The target is an ArsR family transcriptional regulator from Sphingomonadaceae.

Target sequence: MTPLHAARERAEEAAEKLRIYAQPQRLMILSLLLEQGEQSVSMIDEATGIGQPALSQQLAELRKASLVTTRRQARQVYYSLADSGTELCVRGIEAVFGAGDLSGLPTGLNSSDGEAAATLPGAAHFARLVGR

Starting nanobody, numbered sequentially: QVQLVESGGGLVQAGGSLRLSCAASGSIFDDYDLGWYRQAPGKQREVVATSYSDDYTKYADSVKGRFTISRDNDKNTVDLQMNNLKPEDTADYYCRAISILGEPSSSDYWGQGTQVTVSS

Co-folded model of the target and the binder:
Amino acid sequence: MTPLHAARERAEEAAEKLRIYAQPQRLMILSLLLEQGEQSVSMIDEATGIGQPALSQQLAELRKASLVTTRRQARQVYYSLADSGTELCVRGIEAVFGAGDLSGLPTGLNSSDGEAAATLPGAAHFARLVGR
Amino acid sequence: QVQLVESGGGLVQAGGSLRLSCAASGSIFDDYDLGWYRQAPGKQREVVATSYSDDYTKYADSVKGRFTISRDNDKNTVDLQMNNLKPEDTADYYCRAISILGEPSSSDYWGQGTQVTVSS
């Protein structure tokens, strides 16, 4: 896979997707879904305190951006993170700004047992912000 | 498209009760969070009560214990029973339906409002 510094179109696409993450209520929703798995809208509201209509509006934006997905069980709708790429991004955000846990990040981002070379471009700098 | 029509507003003395009703077009309530909102003259519209699609309910602190929201998905209605009314409950009351699966631009529907006046 070509690194982003060598692929302007892919870098532009990544930047557009990251812009969707850059909203406090969306980060709260994504953080909750990472930690607790799939949740109904009422469960998300109870845990985050965002309230309606903002909560459903943010969920719709996240859904349009393919950062979350839905599952219907009978009359209930549950939200979860859309894919492993989204999970990795949210784990990275949590590692830098939230709980500071690097355990879910790729090999080479943990500082325990030495400084292994990062296997992903740019990821090593991200991991050092957490100090693990 | 969802159309919402409120009814049941009116004039009531403090301590009294009113029941507001909101009828929705179509059989869509399974995918909607439903709510009652109010707007007093010169104030911002605020949430009063929400009935989530999973039947969980939530109330503003100012009405908790006095107001009860209920939905009937078979009749496509959401009601607000208001007890022990106070003059500060005087407002225009609005029904709202928020799609939990809809597009951002078509996920939010309002009724026309019904006025509640609580005299002291």

All structures and binding effects described here are computed predictions, not experimental measurements.

## Mutant 1

Y56K in CDR2 and S99R in CDR3 add two positive charges to the starting binder, which has no reliable pose from which to read contacts. The pair is expected to make little difference. The mutant's placement is just as uncertain, and the start remains the incumbent.

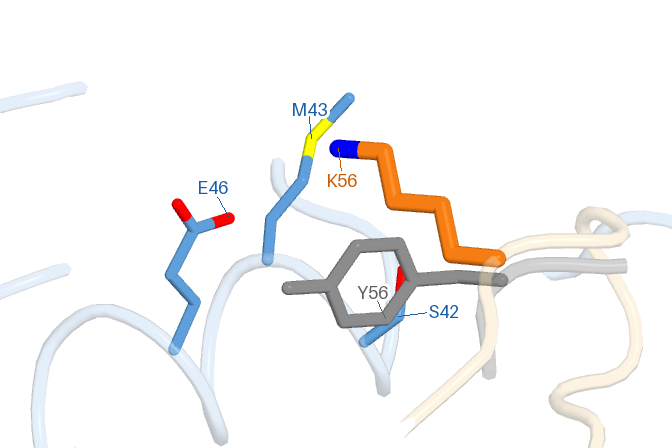
Y56K near target S42, M43 and E46, with the old side chain gray, the new one orange and target residues blue. These views use one predicted model apiece and draw its polar contacts as dashes; the text goes by what most predictions agree on, which may be fewer bonds.

## Mutant 2

D54E lengthens a CDR2 acid, while L101P and P104Y move a proline within CDR3 and add a ring. Together they are expected to hurt. Moving a proline could reshape the loop, but neither design docks clearly enough to show a cause.

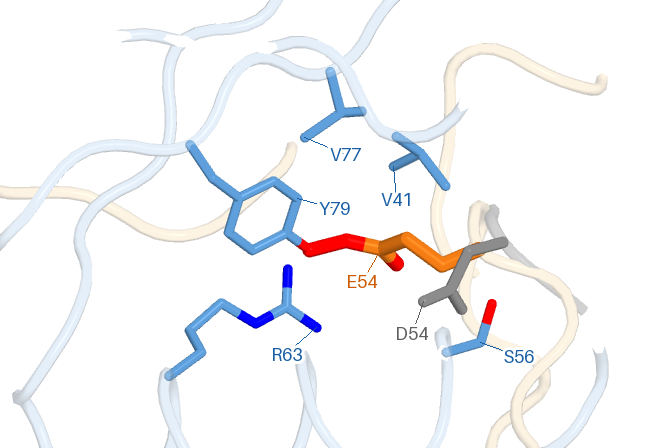
D54E near target V41, S56 and R63, with the old binder laid onto the new pose.

## Mutant 3

Y52S and D54G shrink two CDR2 side chains, and G102T replaces a flexible CDR3 glycine. This combination is expected to hurt. With no dependable pose before or after, contacts cannot explain why.

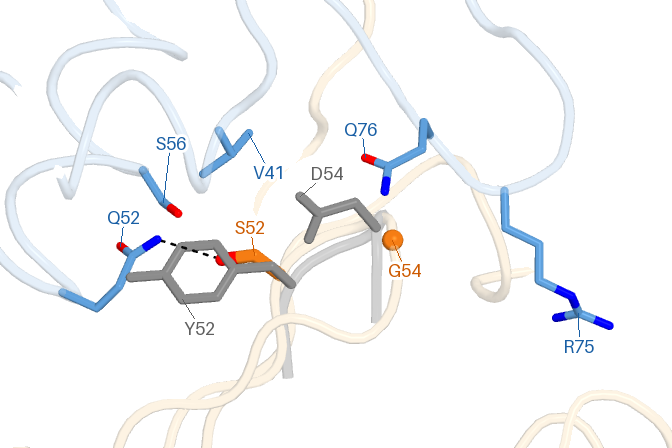
Y52S and D54G near target V41, Q52 and Q76, with the old binder laid onto the new pose.

## Mutant 4

S99Y and I100Y put adjacent tyrosines in CDR3, whose contacts are so far undefined. The edits are expected to help, and the mutant becomes the incumbent. A clear pose emerges: Y100 rests against target V41 and V77 and makes a backbone hydrogen bond to target R63, while Y99 grazes target R72. Covering the valines with a ring plausibly anchors the loop, though neither edit is tested alone.

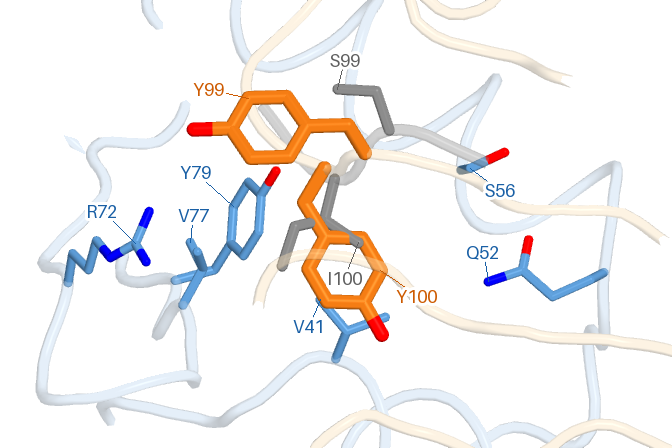
S99Y and I100Y among target V41, Q52, S56, R72 and V77.

## Mutant 5

S53E replaces a CDR2 serine that lies against target R75 and hydrogen-bonds to its backbone. Glutamate here is expected to hurt. The pose becomes uncertain, suggesting that a close fit to the backbone matters more than matching the arginine's charge.

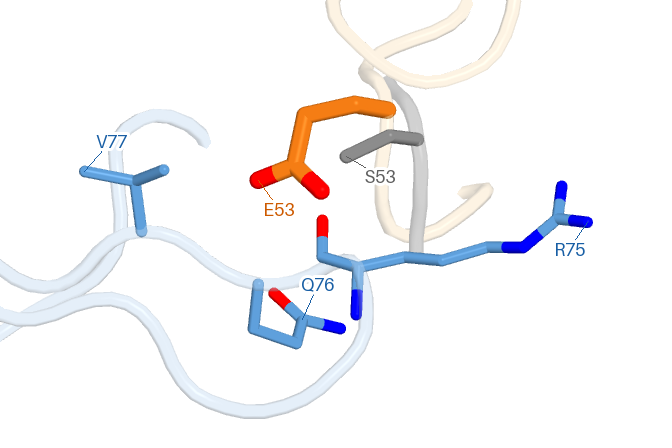
S53E beside target R75, Q76 and V77.

## Mutant 6

D30Q in CDR1 and K58W in CDR2 replace residues that form salt bridges with target R75 and D45, respectively. These edits are expected to hurt. No clear pose remains, perhaps because neither neutral replacement can keep its charge pair.

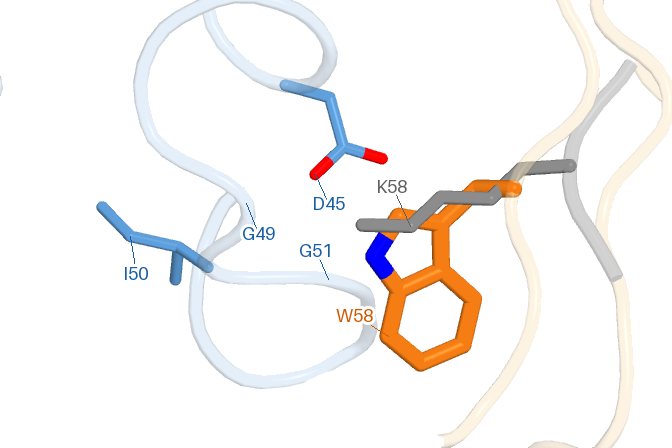
K58W near target D45, G49, I50 and G51.

## Mutant 7

This mutant combines D30E, Y52N and K58Y. Binder D30 and K58 hold the same two salt bridges, while Y52 in CDR2 covers target V41, S42 and D45 and hydrogen-bonds to that aspartate. The set is expected to hurt badly, and it leaves no reliable pose. Since D30E preserves its charge, losing the ring at 52 and the lysine at 58 seems the likelier cause.

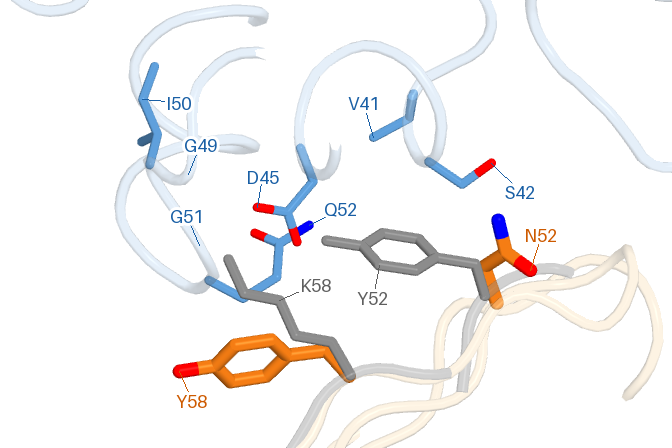
Y52N and K58Y overlaid on the earlier pose, near target V41, S42, D45 and Q52.

## Mutant 8

Y56D replaces a CDR2 ring lying against target S42 and E46, and P104Y changes a CDR3 proline with no lasting contact. The two are expected to hurt. Docking becomes uncertain, possibly because aspartate gives up the ring's surface and brings a like charge toward target E46.

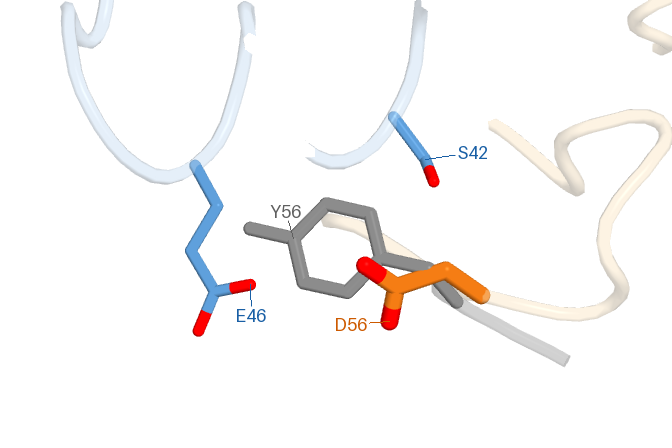
Y56D overlaid on the earlier pose, beside target S42 and E46.

## Mutant 9

Y56D, again removing the ring by target S42 and E46, comes with L101K at a CDR3 leucine touching target V77. This pairing is expected to hurt greatly. The binder has no settled placement. Beyond any cost of Y56D, the lysine may be repelled by nearby target R72.

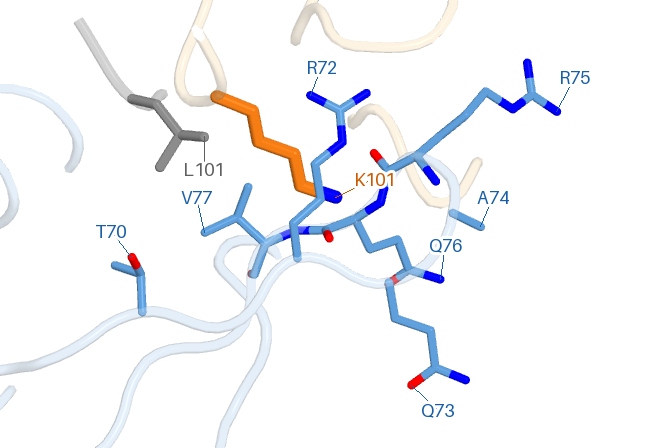
L101K overlaid on the earlier pose, near target T70, R72 and V77.

## Mutant 10

L101D puts an acid in place of the same leucine against target V77. On its own, the edit is expected to help, and it joins the incumbent. D101 keeps the valine contact and adds a salt bridge to target R72, so complementary charge is the likely benefit. Elsewhere, binder Y37 meets target Q52, binder R96 hydrogen-bonds to target S56, and binder Y99 settles against target R72.

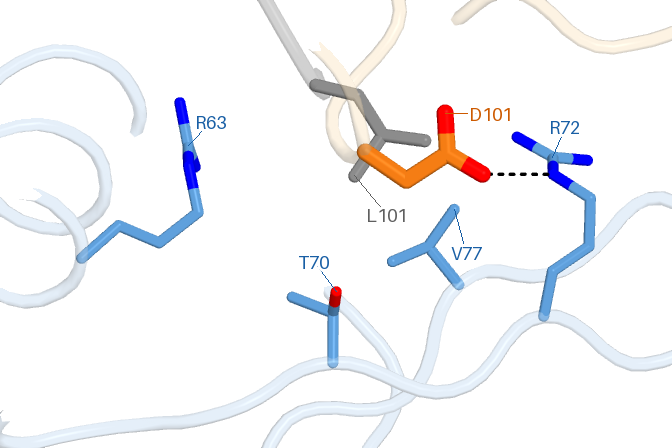
L101D among target R63, T70, R72 and V77.

## Mutant 11

D31Y enlarges a CDR1 residue that only brushes target R75, and S53A removes a hydroxyl from a serine bonded to target Q76 and the R75 backbone. The pair is expected to help, and both edits carry forward.

Y31 spreads across target R72, R75, Q76 and V77, with a backbone-to-backbone hydrogen bond to R75. A53 hardly reaches that arginine, and binder Y37 leaves target Q52. The new aromatic surface may outweigh the lost bonds, although the edits are not separated.

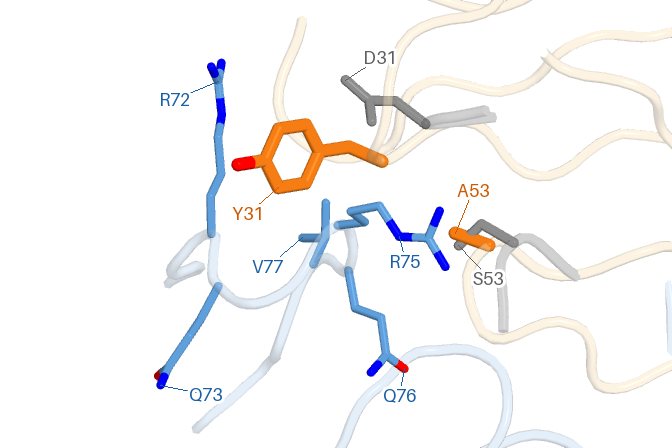
D31Y and S53A beside target R72, R75, Q76 and V77.

## Mutant 12

D30W, D54P and Y99F alter all three CDRs. In the incumbent, D30 leans on target R75, D54 hydrogen-bonds to target S42 and touches Q76, and Y99 hydrogen-bonds to target R72. The trio is expected to hurt severely. No trustworthy pose survives, which may reflect the loss of polar groups or a proline distorting CDR2.

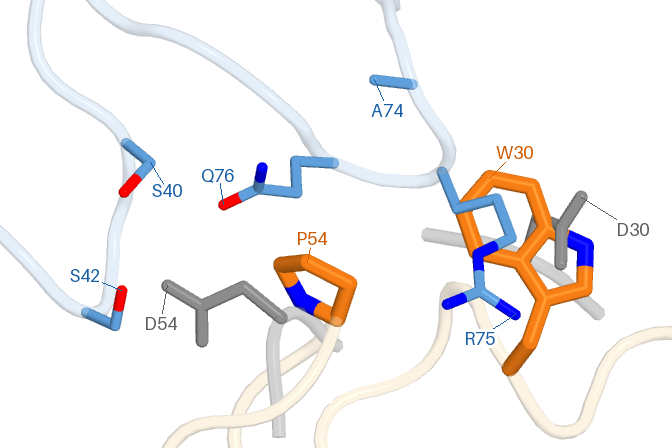
D30W and D54P overlaid on the earlier pose, near target S42, R75 and Q76.

## Mutant 13

Y56I removes the ring against target S42 and E46, while R96N shortens the CDR3 residue that hydrogen-bonds to target S56. They are expected to hurt a great deal, and the pose becomes unreliable. Isoleucine may be a poor substitute for a flat ring, and asparagine probably lacks the arginine's reach.

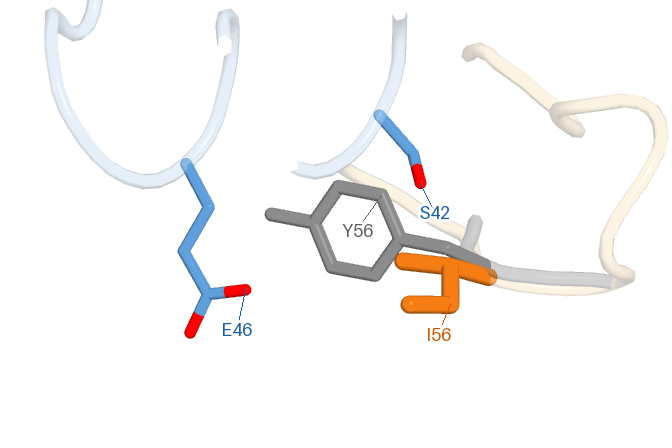
Y56I beside target S42 and E46.

## Mutant 14

Y52R and Y99R turn two tyrosines into arginines. Binder Y52 covers target V41, S42 and D45 and hydrogen-bonds to D45 and Q52; binder Y99 bonds to target R72. The exchange is expected to hurt substantially, with no clear docking left. Arginine may fit the ring's site at 52 poorly, and at 99 it would face another positive charge.

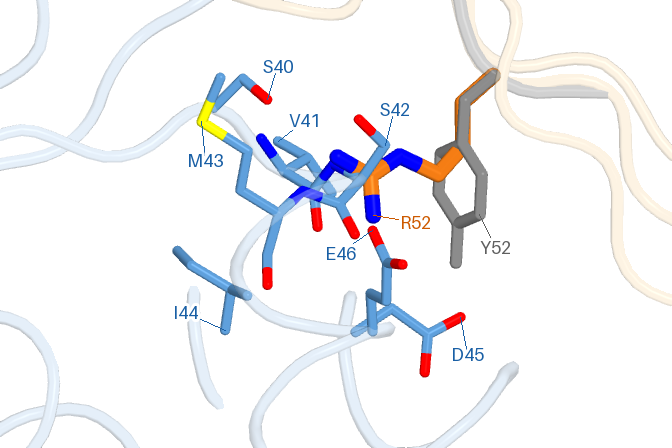
Y52R overlaid on the earlier pose, near target V41, S42 and D45.

## Mutant 15

D33L, D54L and D101F make three binder acids hydrophobic. D33 in CDR1 skims target V41, D54 engages target S42 and Q76, and D101 touches target T70 while pairing with R72. These replacements are expected to hurt heavily. The pose is no longer defined, plausibly because nonpolar side chains supply neither the hydrogen bond at 54 nor the salt bridge at 101.

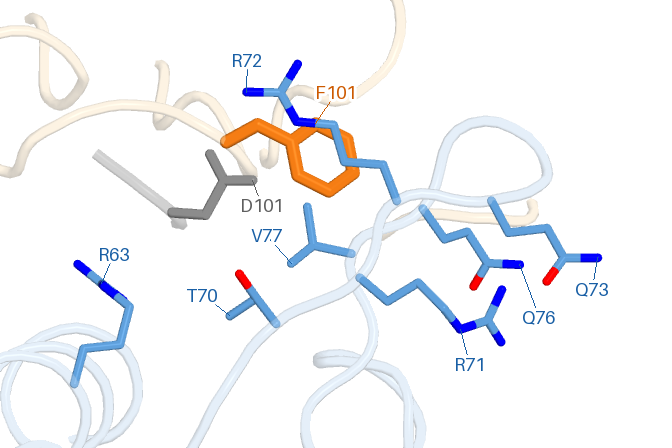
D101F overlaid on the earlier pose, near target R63, T70 and R72.

## Mutant 16

G102V adds a branched side chain to a CDR3 glycine whose backbone bonds to target R63. It is expected to leave binding about the same, so the incumbent stays. V102 instead touches target T70 and makes a backbone hydrogen bond to it. Meanwhile, binder Y31 loses target R72, Q76 and its backbone bond to R75, which may cancel the gain.

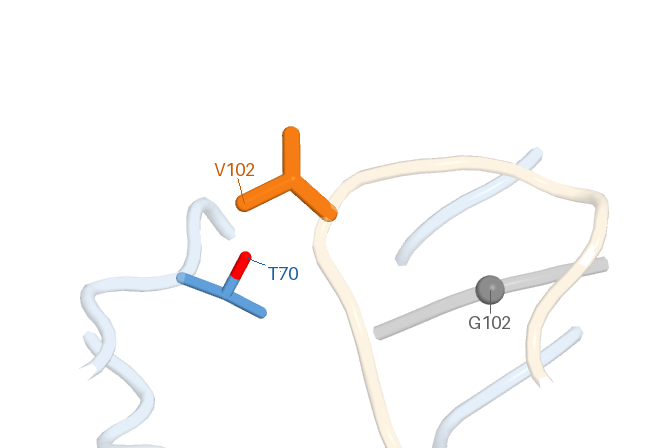
G102V beside target T70, with the old binder laid onto the new pose.

## Mutant 17

G102V now comes with D30E and P104G. Beforehand, D30 rests on target R75, the G102 backbone bonds to target R63, and P104 just reaches target A60. Together the edits are expected to help, and all three enter the incumbent.

V102 lies along target T70, R71, R72 and V77, with backbone hydrogen bonds to R63 and T70. The G104 backbone also bonds to target R63. Binder E30 and A53 lean on target R75, and D54 gains a hydrogen bond to target Q76, while Y31 loses the same contacts as in mutant 16. Replacing proline with glycine may free the loop to seat the valine, but a contribution from D30E cannot be excluded.

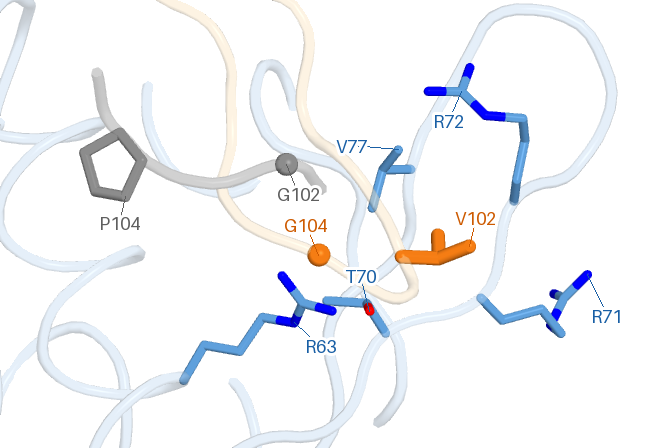
G102V and P104G near target R63, T70, R71, R72 and V77, with the old binder laid onto the new pose.

## What the predictions favor

Mutant 17 is the best design overall, predicted to bind far better than the start. It carries D30E, D31Y, S53A, S99Y, I100Y, L101D, G102V and P104G.

Final sequence: QVQLVESGGGLVQAGGSLRLSCAASGSIFEYYDLGWYRQAPGKQREVVATSYADDYTKYADSVKGRFTISRDNDKNTVDLQMNNLKPEDTADYYCRAIYYDVEGSSSDYWGQGTQVTVSS

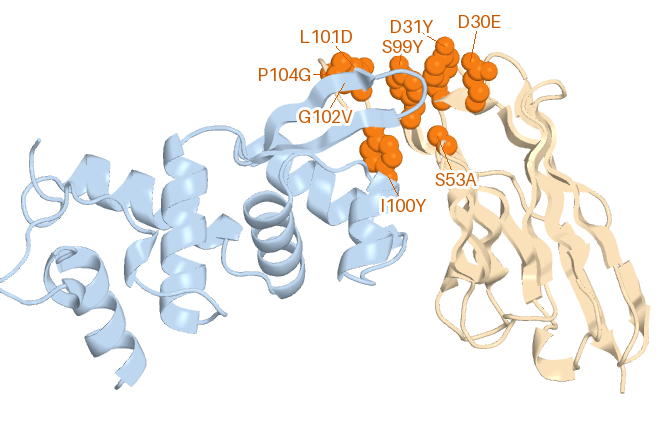
The final complex, with the target pale blue, the binder pale orange and side chains that differ from the start as orange spheres.

In CDR3, the predictions favor tyrosines at 99 and 100, against target R72 and the V41/V77 patch, with binder R96 reaching target S56. Aspartate is favored at 101, although the final pose shows a backbone bond to target R63 rather than its earlier salt bridge. Valine at 102 covers the target strand around T70, but is expected to help only in the combination with G104 and E30.

In CDR2, the preferred designs keep tyrosines at 52 and 56 against the target's V41–E46 helix, aspartate at 54 for target S42 and Q76, and lysine at 58 opposite target D45. Around target R75, they place an acid at binder position 30, a tyrosine at 31 and a small residue at 53.

The predictions argue against glutamate at 53. On the less direct evidence of combined edits, they also disfavor removing the CDR2 rings or K58, shortening R96, making 54 and 101 hydrophobic, and pointing positive charge toward target R72.